The starting design was a 92-residue minibinder set against the 3-hydroxyacyl-[acyl-carrier-protein] dehydratase of Butyrivibrio.

Target sequence: MENKYEPIYNIGAYEIQQYQQNRYPLFFLDVVEEVRPGEYVRAKKNFTYDEWFFPAHFEDEPNVPGFIQMEILAQTFIMTFLTIPEHKGKKTAFLNVDNLRMRKKVIPGDTMIIEGFLKSFRRGVASGHVEAKVNGEYALSADLKIALPDIMREFIPGGE

Starting binder sequence: SEEEILRRMAQRAYMTIKSLRESDPEKGDDEEAEAKVKKIKEMLKDPNADPIKALIVLSEASFFPGIDGDFLLGLLKELAEKFKIDDFEDDR

Predicted structure:
């Protein structure tokens, strides 16, 4: 990234969906508090008791399923590059997750703050780190690789 | 569609289980872990089982340090076969 973009603040859930294609029932971010396109993002998710994935628990101890937490990390991370104007609204594809750590059960009433760090973006593949805190305490982290298939296709022999 | 949602949930569960390196160190109740596995096995046999609920219970089981990840991936594959969830190991 040769040119820096201005930071963007307080992007609400409706506007986030102009940058990414994720939609209900698999869209979870409430607000992007800050994004530095090509570099960094911080987002927030508030969990309430009426989330659709809590009742499917058979009324066992309520907690946020791990795959929902993984989705939240991914949806946060992609904002680091989908806020670059050339990439706004593009489809993304999950390539890889490494070093996943999940150290805290997340329950109704919790607020999750997620931070994403873009480390490289080459040939349509974004690599970076994402970590989340719940109520100020470390909750989970992972290293992610996510593709923009439309761009990645341009680097495949015979692509299109 | 419900099929696309299930595929994505299964794919994320797959990535979660495959990639998990560390879970809650205080979550070690063998009885609770065994109950989650038992529930999944009951759902595998139940013709009326809800696939979303099954994937949620599977994902919860991944938080228990006493449950082997390869074992959980095996259960995920059985659930996917039962519910006809295809192409969940890759998001392409």
């Amino acid at each position: 990234m040769e040119n820096k973009y201005e930071p963007i603040y307080n992007i609400g859930a409706y506007e986030i969906q102009q940058y990414q294609q994720n939609r209900y029932p698999l869209f979870f971010l409430d607000v992007v508090e800050e994004v530095r396109p090509g570099e960094y993002v911080r987002a927030k998710k508030n969990f309430t008791y009426d989330e659709w994935f809590f009742p499917a628990h058979f009324e066992d101890e309520p907690n946020v399923p791990g795959f929902i937490q993984m989705e939240i990390l991914a949806q946060t991370f992609i904002m680091t590059f989908l806020t670059i104007p050339e990439h706004k609204g593009k489809k993304t594809a999950f390539l890889n997750v490494d070093n996943l750590r999940m150290r805290k059960k997340v329950i109704p009433g919790d607020t999750m703050i997620i931070e994403g760090f873009l480390k490289s973006f080459r040939r349509g593949v974004a690599s970076g780190h994402v970590e989340a805190k719940v109520n100020g305490e470390y909750a989970l982290s992972a290293d992610l690789k996510i593709a923009l298939p439309d761009i990645m296709r341009e680097f495949i022999p015979g692509g299109e | 569609s419900e099929e696309e949602i299930l595929r994505r949930m299964a794919q994320r569960a797959y990535m979660t289980i495959k990639s998990l390196r560390e879970s809650d160190p205080e979550k070690g109740d063998d009885e609770e872990a065994e109950a989650k596995v038992k529930k999944i096995k009951e759902m595998l046999k139940d013709p009326n089982a809800d696939p979303i609920k099954a994937l949620i219970v599977l994902s919860e089981a991944s938080f228990f340090p006493g449950i082997d990840g390869d074992f959980l991936l095996g259960l995920l594959k059985e659930l996917a076969e039962k519910f006809k969830i295809d192409d969940f190991e890759d998001d392409r």

Nothing here was measured in the laboratory: structures and binding effects alike were computed.

The binder's first helix lay across target L26, W52 and F67, with binder R8 and R12 forming salt bridges to target E71. The loop after it ran alongside target L100 to M102, backbone to backbone. The third helix covered target F53, F58 and P65 to F67, while the tail reached target F94. Each step mutated the binder and was compared with the baseline, the best design up to that point.

## Step 1: positions 32 and 55

E to K at position 32, with L to I at position 55, was predicted to strengthen binding. In the second helix, E32 had sat near the like-charged target E61, though K32 acquired a like-charged neighbour of its own in target K105. In the third helix, I55 rested against target F67, which leucine had only grazed. Better nonpolar packing was a plausible cause, and both mutations entered the baseline.

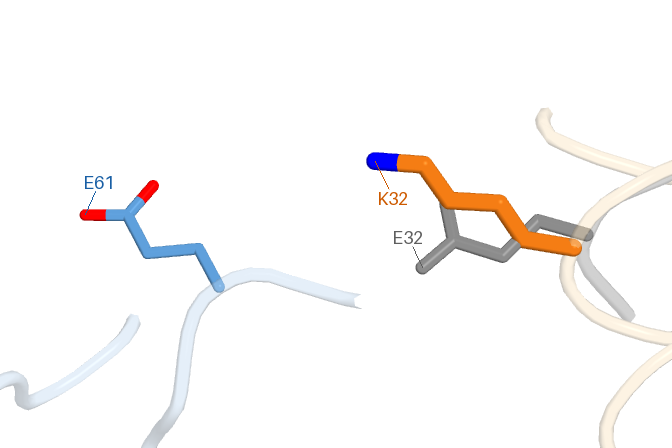
E to K at binder position 32 beside target E61, with the old side chain gray, the new one orange and target residues blue. Throughout, dashed lines are the polar contacts of just the one model drawn; the text follows the consensus of the predictions, so the two can differ.

## Step 2: positions 22 and 91

Changing E to M at position 22 and D to L at position 91 gave a poorer predicted binder. Loop residue E22 had made salt bridges with target R101 and R103 and backbone hydrogen bonds with L100 and M102; methionine merely leaned on M102. In the tail, L91 touched target L95 but lost aspartate's hydrogen bond to the F94 backbone. Nonpolar contact apparently could not replace these polar partnerships.

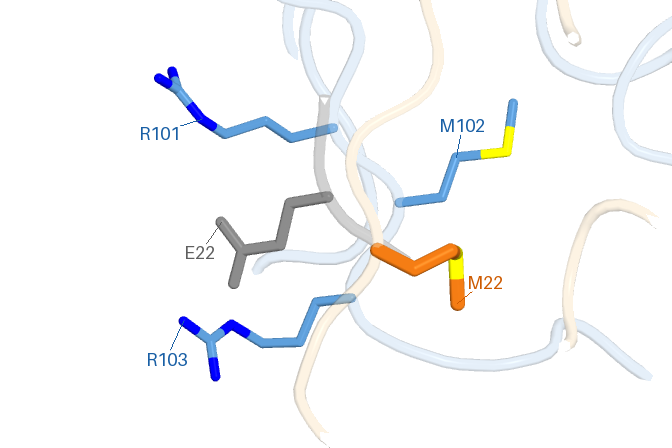
E to M at binder position 22, with target R101, M102 and R103.

## Step 3: positions 19, 22 and 63

S to E at position 19, E to Q at position 22 and F to E at position 63 were together predicted to be harmful. At the end of the first helix, E19 lost serine's hydrogen bond to the target V97 backbone and brought negative charge near D98. Neutral Q22 held no lasting contact. In the third helix, E63 hydrogen-bonded to target G66 but gave up the ring's packing against P65, G66 and M102.

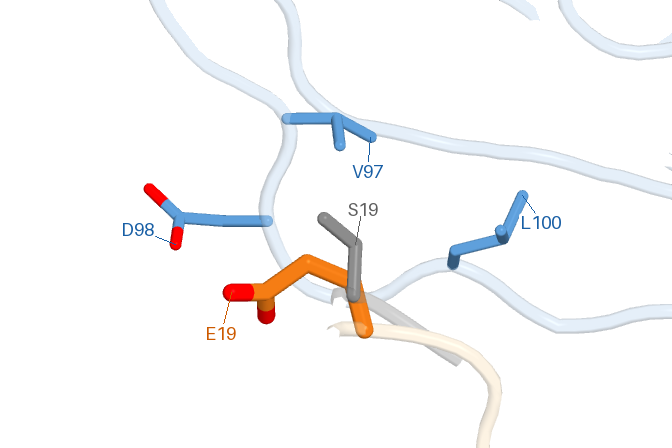
S to E at binder position 19, with target V97, D98 and L100.

## Step 4: positions 60 and 91

With E to M at position 60 and D to E at position 91, the design was expected to be a much weaker binder. M60 settled against target N63 and P65, but its third-helix neighbours I56 and S59 lost contacts with target P65 and G66. E91 kept its charge yet lost the hydrogen bond to target F94, suggesting that side-chain length mattered there.

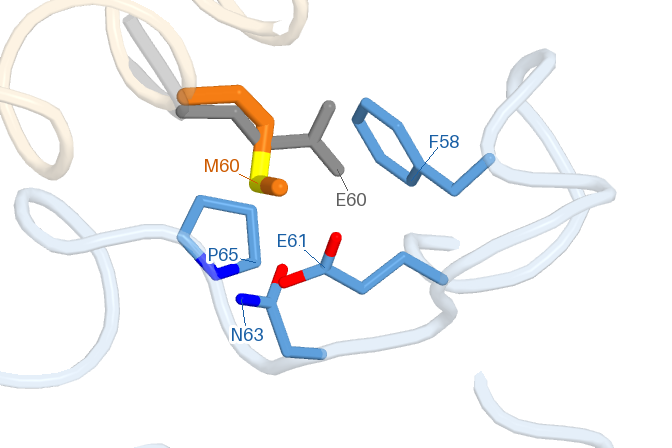
E to M at binder position 60, with target F58, E61, N63 and P65.

## Step 5: positions 9, 15 and 26

Predicted binding weakened with M to I at position 9, M to Q at position 15 and E to Q at position 26. Branched I9 kept target W52 but exchanged L26 and F67 for P25. Q15 lost an already faint contact, and Q26, in the loop, forfeited a salt bridge to target K105. The binder shifted, and its R8 let go of target N22, L26 and E71.

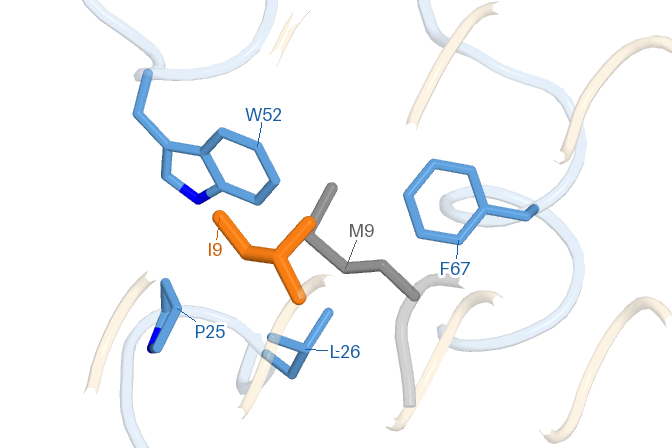
M to I at binder position 9, with target P25, L26, W52 and F67.

## Step 6: positions 21 and 57

R to Y at position 21, paired with V to P at position 57, was predicted to be very harmful. Y21 lost arginine's contact with target N99 and the backbone hydrogen bond to L100. P57 still met target F58, but proline lacks the amide hydrogen that a helix relies on and may have strained the third helix.

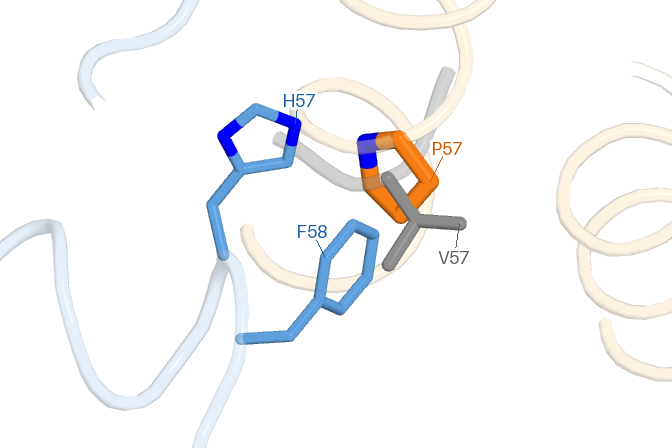
V to P at binder position 57, with target H57 and F58.

## Step 7: positions 56 and 63

A weaker binder was expected from I to Q at position 56 and F to K at position 63. I56 had nestled among target F53, F58, P65 and F67; glutamine kept only F53 and F67, adding a hydrogen bond to the F53 backbone. K63 hydrogen-bonded to target N63 and V64 but left P65 and G66. The new bonds seemingly did not repay the lost hydrophobic cover.

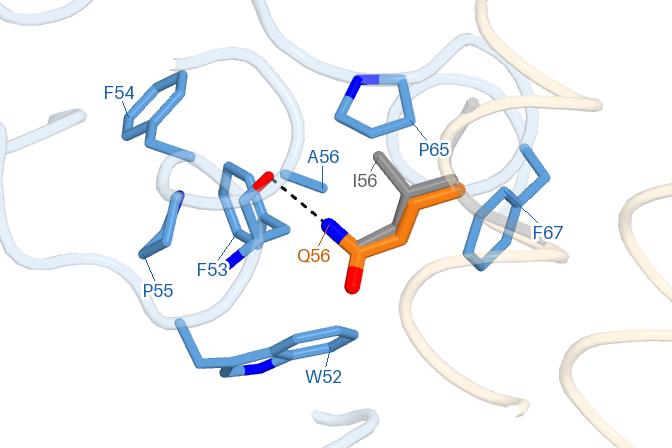
I to Q at binder position 56, with target W52 to A56, P65 and F67.

## Step 8: positions 16, 59 and 63

The combination of T to N at position 16, S to E at position 59 and F to V at position 63 made a far poorer predicted binder. No reliable placement emerged, so its contacts could not be read. All the replaced residues had met target G66, and S59 had hydrogen-bonded to the G66 and F67 backbone. This closely fitted patch may have tolerated little reshaping.

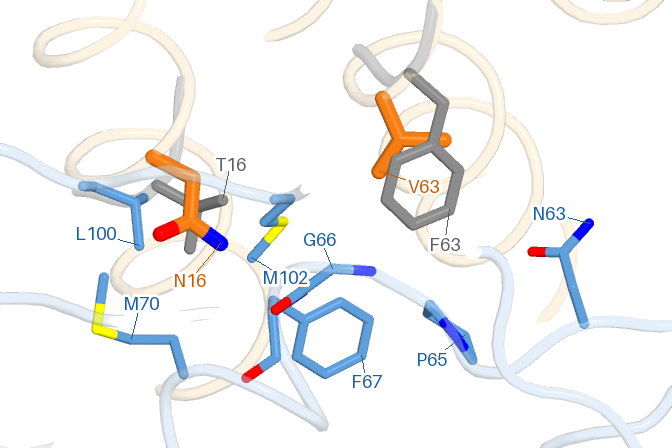
F to V at binder position 63 and T to N at position 16, laid onto the baseline pose near target P65, G66, F67, L100 and M102.

## Step 9: positions 20 and 60

L to D at position 20 and E to I at position 60 were predicted to weaken binding greatly. Loop residue L20 had lain against target L100 and M102, which the short, charged aspartate scarcely reached. I60 gained contact with target H57 and P65, while binder V57 lost F58. Placing a carboxylate by hydrophobic side chains was a likely cost.

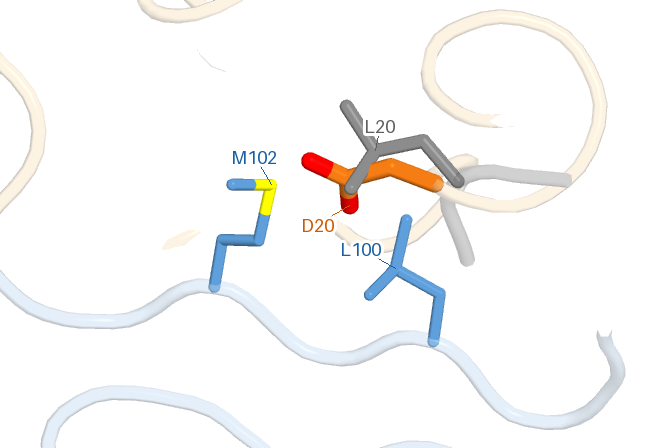
L to D at binder position 20, with target L100 and M102.

## Step 10: positions 25 and 53

Mutating P to K at position 25 and K to T at position 53 was predicted to be harmful. The loop's P25 had fitted against target M102, K104 and K105, whereas lysine made no persistent contact, perhaps being too flexible and positively charged. In the third helix, T53 touched target A56 in place of lysine's hydrogen bond to H57.

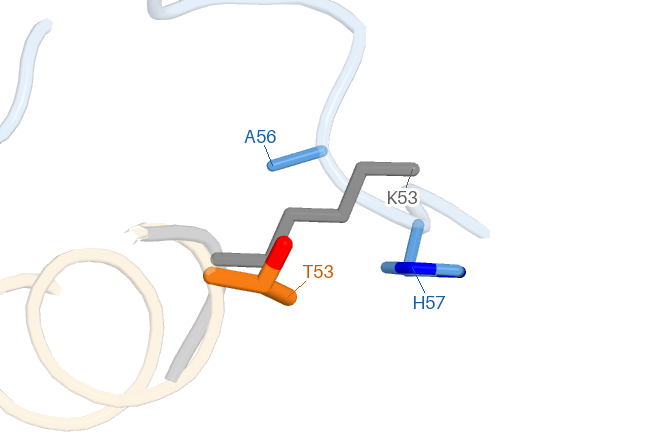
K to T at binder position 53, with target A56 and H57.

## Step 11: positions 19, 60 and 92

S to G at position 19, E to H at position 60 and R to S at position 92 yielded a better predicted binder. G19 surrendered serine's hydrogen bond to target V97 but paired its backbone with L100. Where E60 had made only glancing contact, H60 met target P65 and hydrogen-bonded to both the backbone and side chain of N63. Those bonds, absent with methionine or isoleucine, may have contributed. Neither residue at position 92 engaged the target steadily. All three mutations were carried forward.

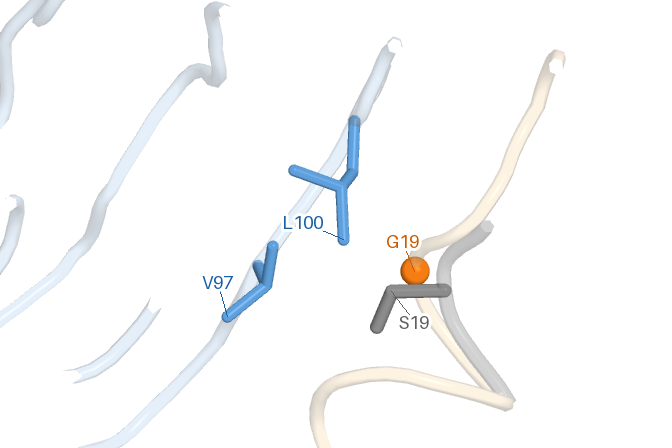
S to G at binder position 19, with target V97 and L100.

## Step 12: positions 5, 22 and 59

A much weaker binder was expected after I to V at position 5, E to A at position 22 and S to D at position 59. V5 kept target P25 and added L26, and D59 preserved the hydrogen bonds to the G66 and F67 backbone. A22, however, lost both its salt bridges and its backbone pairing, and binder T16 and G19 detached from target L100. A loosened loop seemed the likeliest explanation.

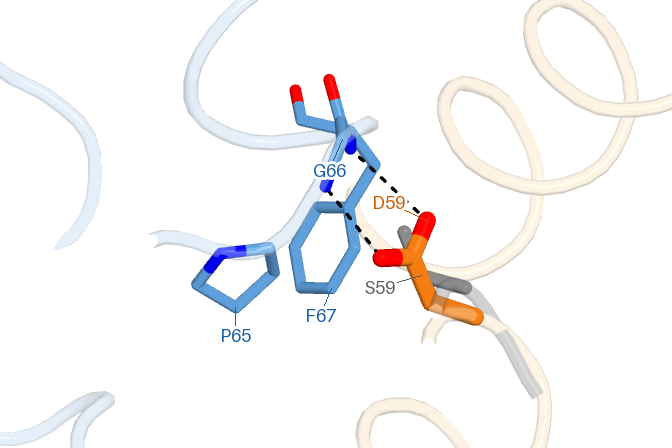
S to D at binder position 59, with target P65, G66 and F67.

## Step 13: positions 26 and 91

Two charge reversals, E to K at position 26 and D to K at position 91, were predicted to weaken binding. K26 turned a salt bridge with target K105 into a like-charge encounter, and binder P25 slipped off target M102 and K104. K91 moved from target A93 and F94 to L95, losing the hydrogen bond as leucine and glutamate had.

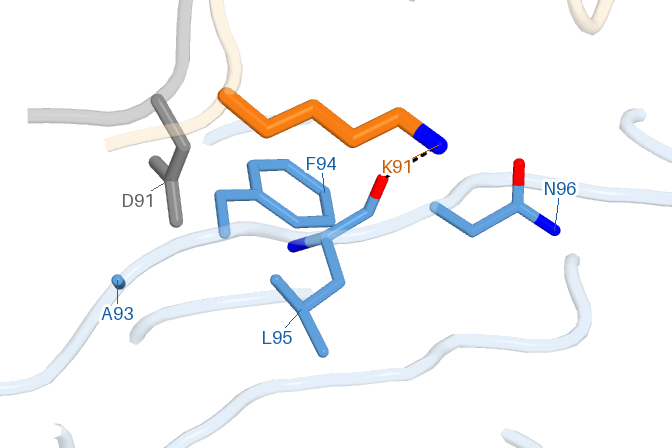
D to K at binder position 91, with target A93, F94, L95 and N96.

## Step 14: positions 25 and 57

P to E at position 25 with V to A at position 57 produced a poorer predicted binder. E25 stayed beside target K104 and K105 but lost M102; as with lysine, proline's shape and rigidity may have been missed. The smaller A57 hardly reached target F58, which binder K53 also left.

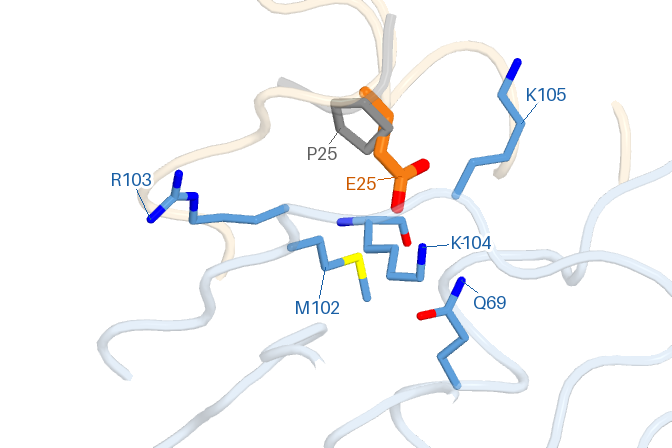
P to E at binder position 25, with target Q69 and M102 to K105.

## Step 15: positions 9 and 20

M to F at position 9 and L to R at position 20 were predicted to be very harmful. F9 retained methionine's partners, target L26, W52 and F67, so its contacts explained little. R20 only brushed target L100 and lost M102, while binder E22 lost its hold on target L100 and R101. As with aspartate, charge at position 20 appeared ill suited to this hydrophobic spot.

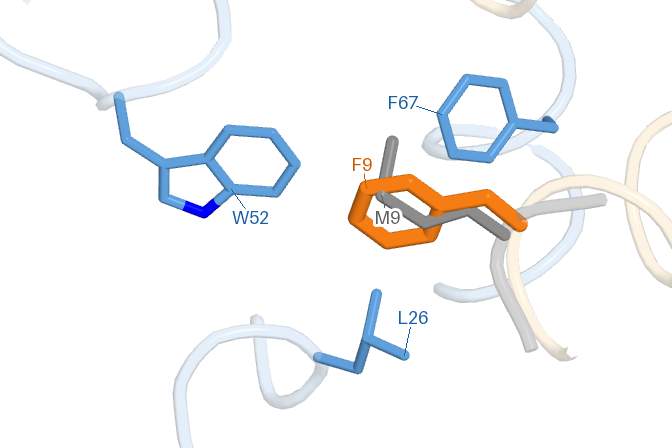
M to F at binder position 9, with target L26, W52 and F67.

## Step 16: positions 9 and 56

Predicted binding weakened greatly with M to Q at position 9 and I to V at position 56. The binder could not be placed with confidence. Both original residues had contacted target F67, from different helices, so making one polar and shortening the other may have undermined a shared hydrophobic patch.

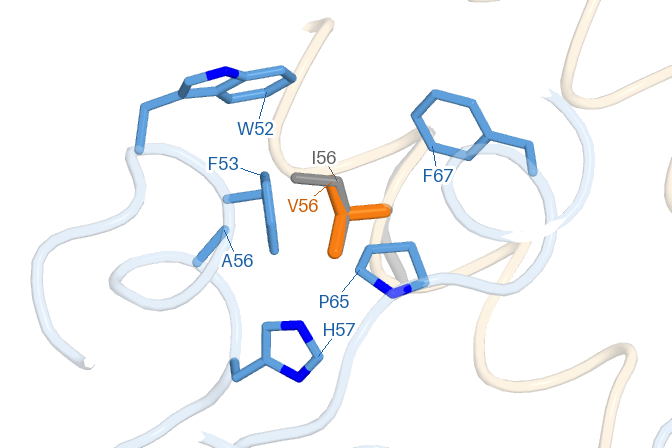
I to V at binder position 56, laid onto the baseline pose with target W52, F53, A56, H57, P65 and F67.

## The resulting design

The best design was the baseline set in step 11, carrying G19, K32, I55, H60 and S92. It was a far better predicted binder than the start, with a confidently modelled interface.

Final binder sequence: SEEEILRRMAQRAYMTIKGLRESDPEKGDDEKAEAKVKKIKEMLKDPNADPIKAIIVLSHASFFPGIDGDFLLGLLKELAEKFKIDDFEDDS

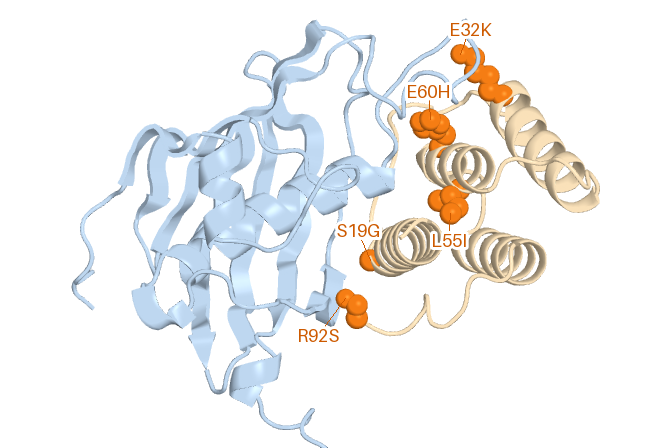
The final complex, with the target pale blue, the binder pale orange and side chains that differ from the start as orange spheres.

Because mutations always came in groups, the preferences at single positions remained inferences. Around target W52, F53, F58 and P65 to F67, the predictions favored fitted hydrophobic side chains: binder M9, I55, I56, V57 and F63. Beside these, they favored small S59 and hydrogen-bonding H60. Binder R8 and R12 held target E71, though neither was varied.

Along target L100 to K105, the predictions favored backbone pairing, with binder G19, nonpolar L20 and P25, and acidic E22 and E26 facing the target's arginines and lysine. In the tail, short D91 suited the target F94 backbone. They disfavored designs that put charge at position 20 or 63, removed the loop's acids, placed proline in the third helix, or traded hydrophobic packing for extra hydrogen bonds.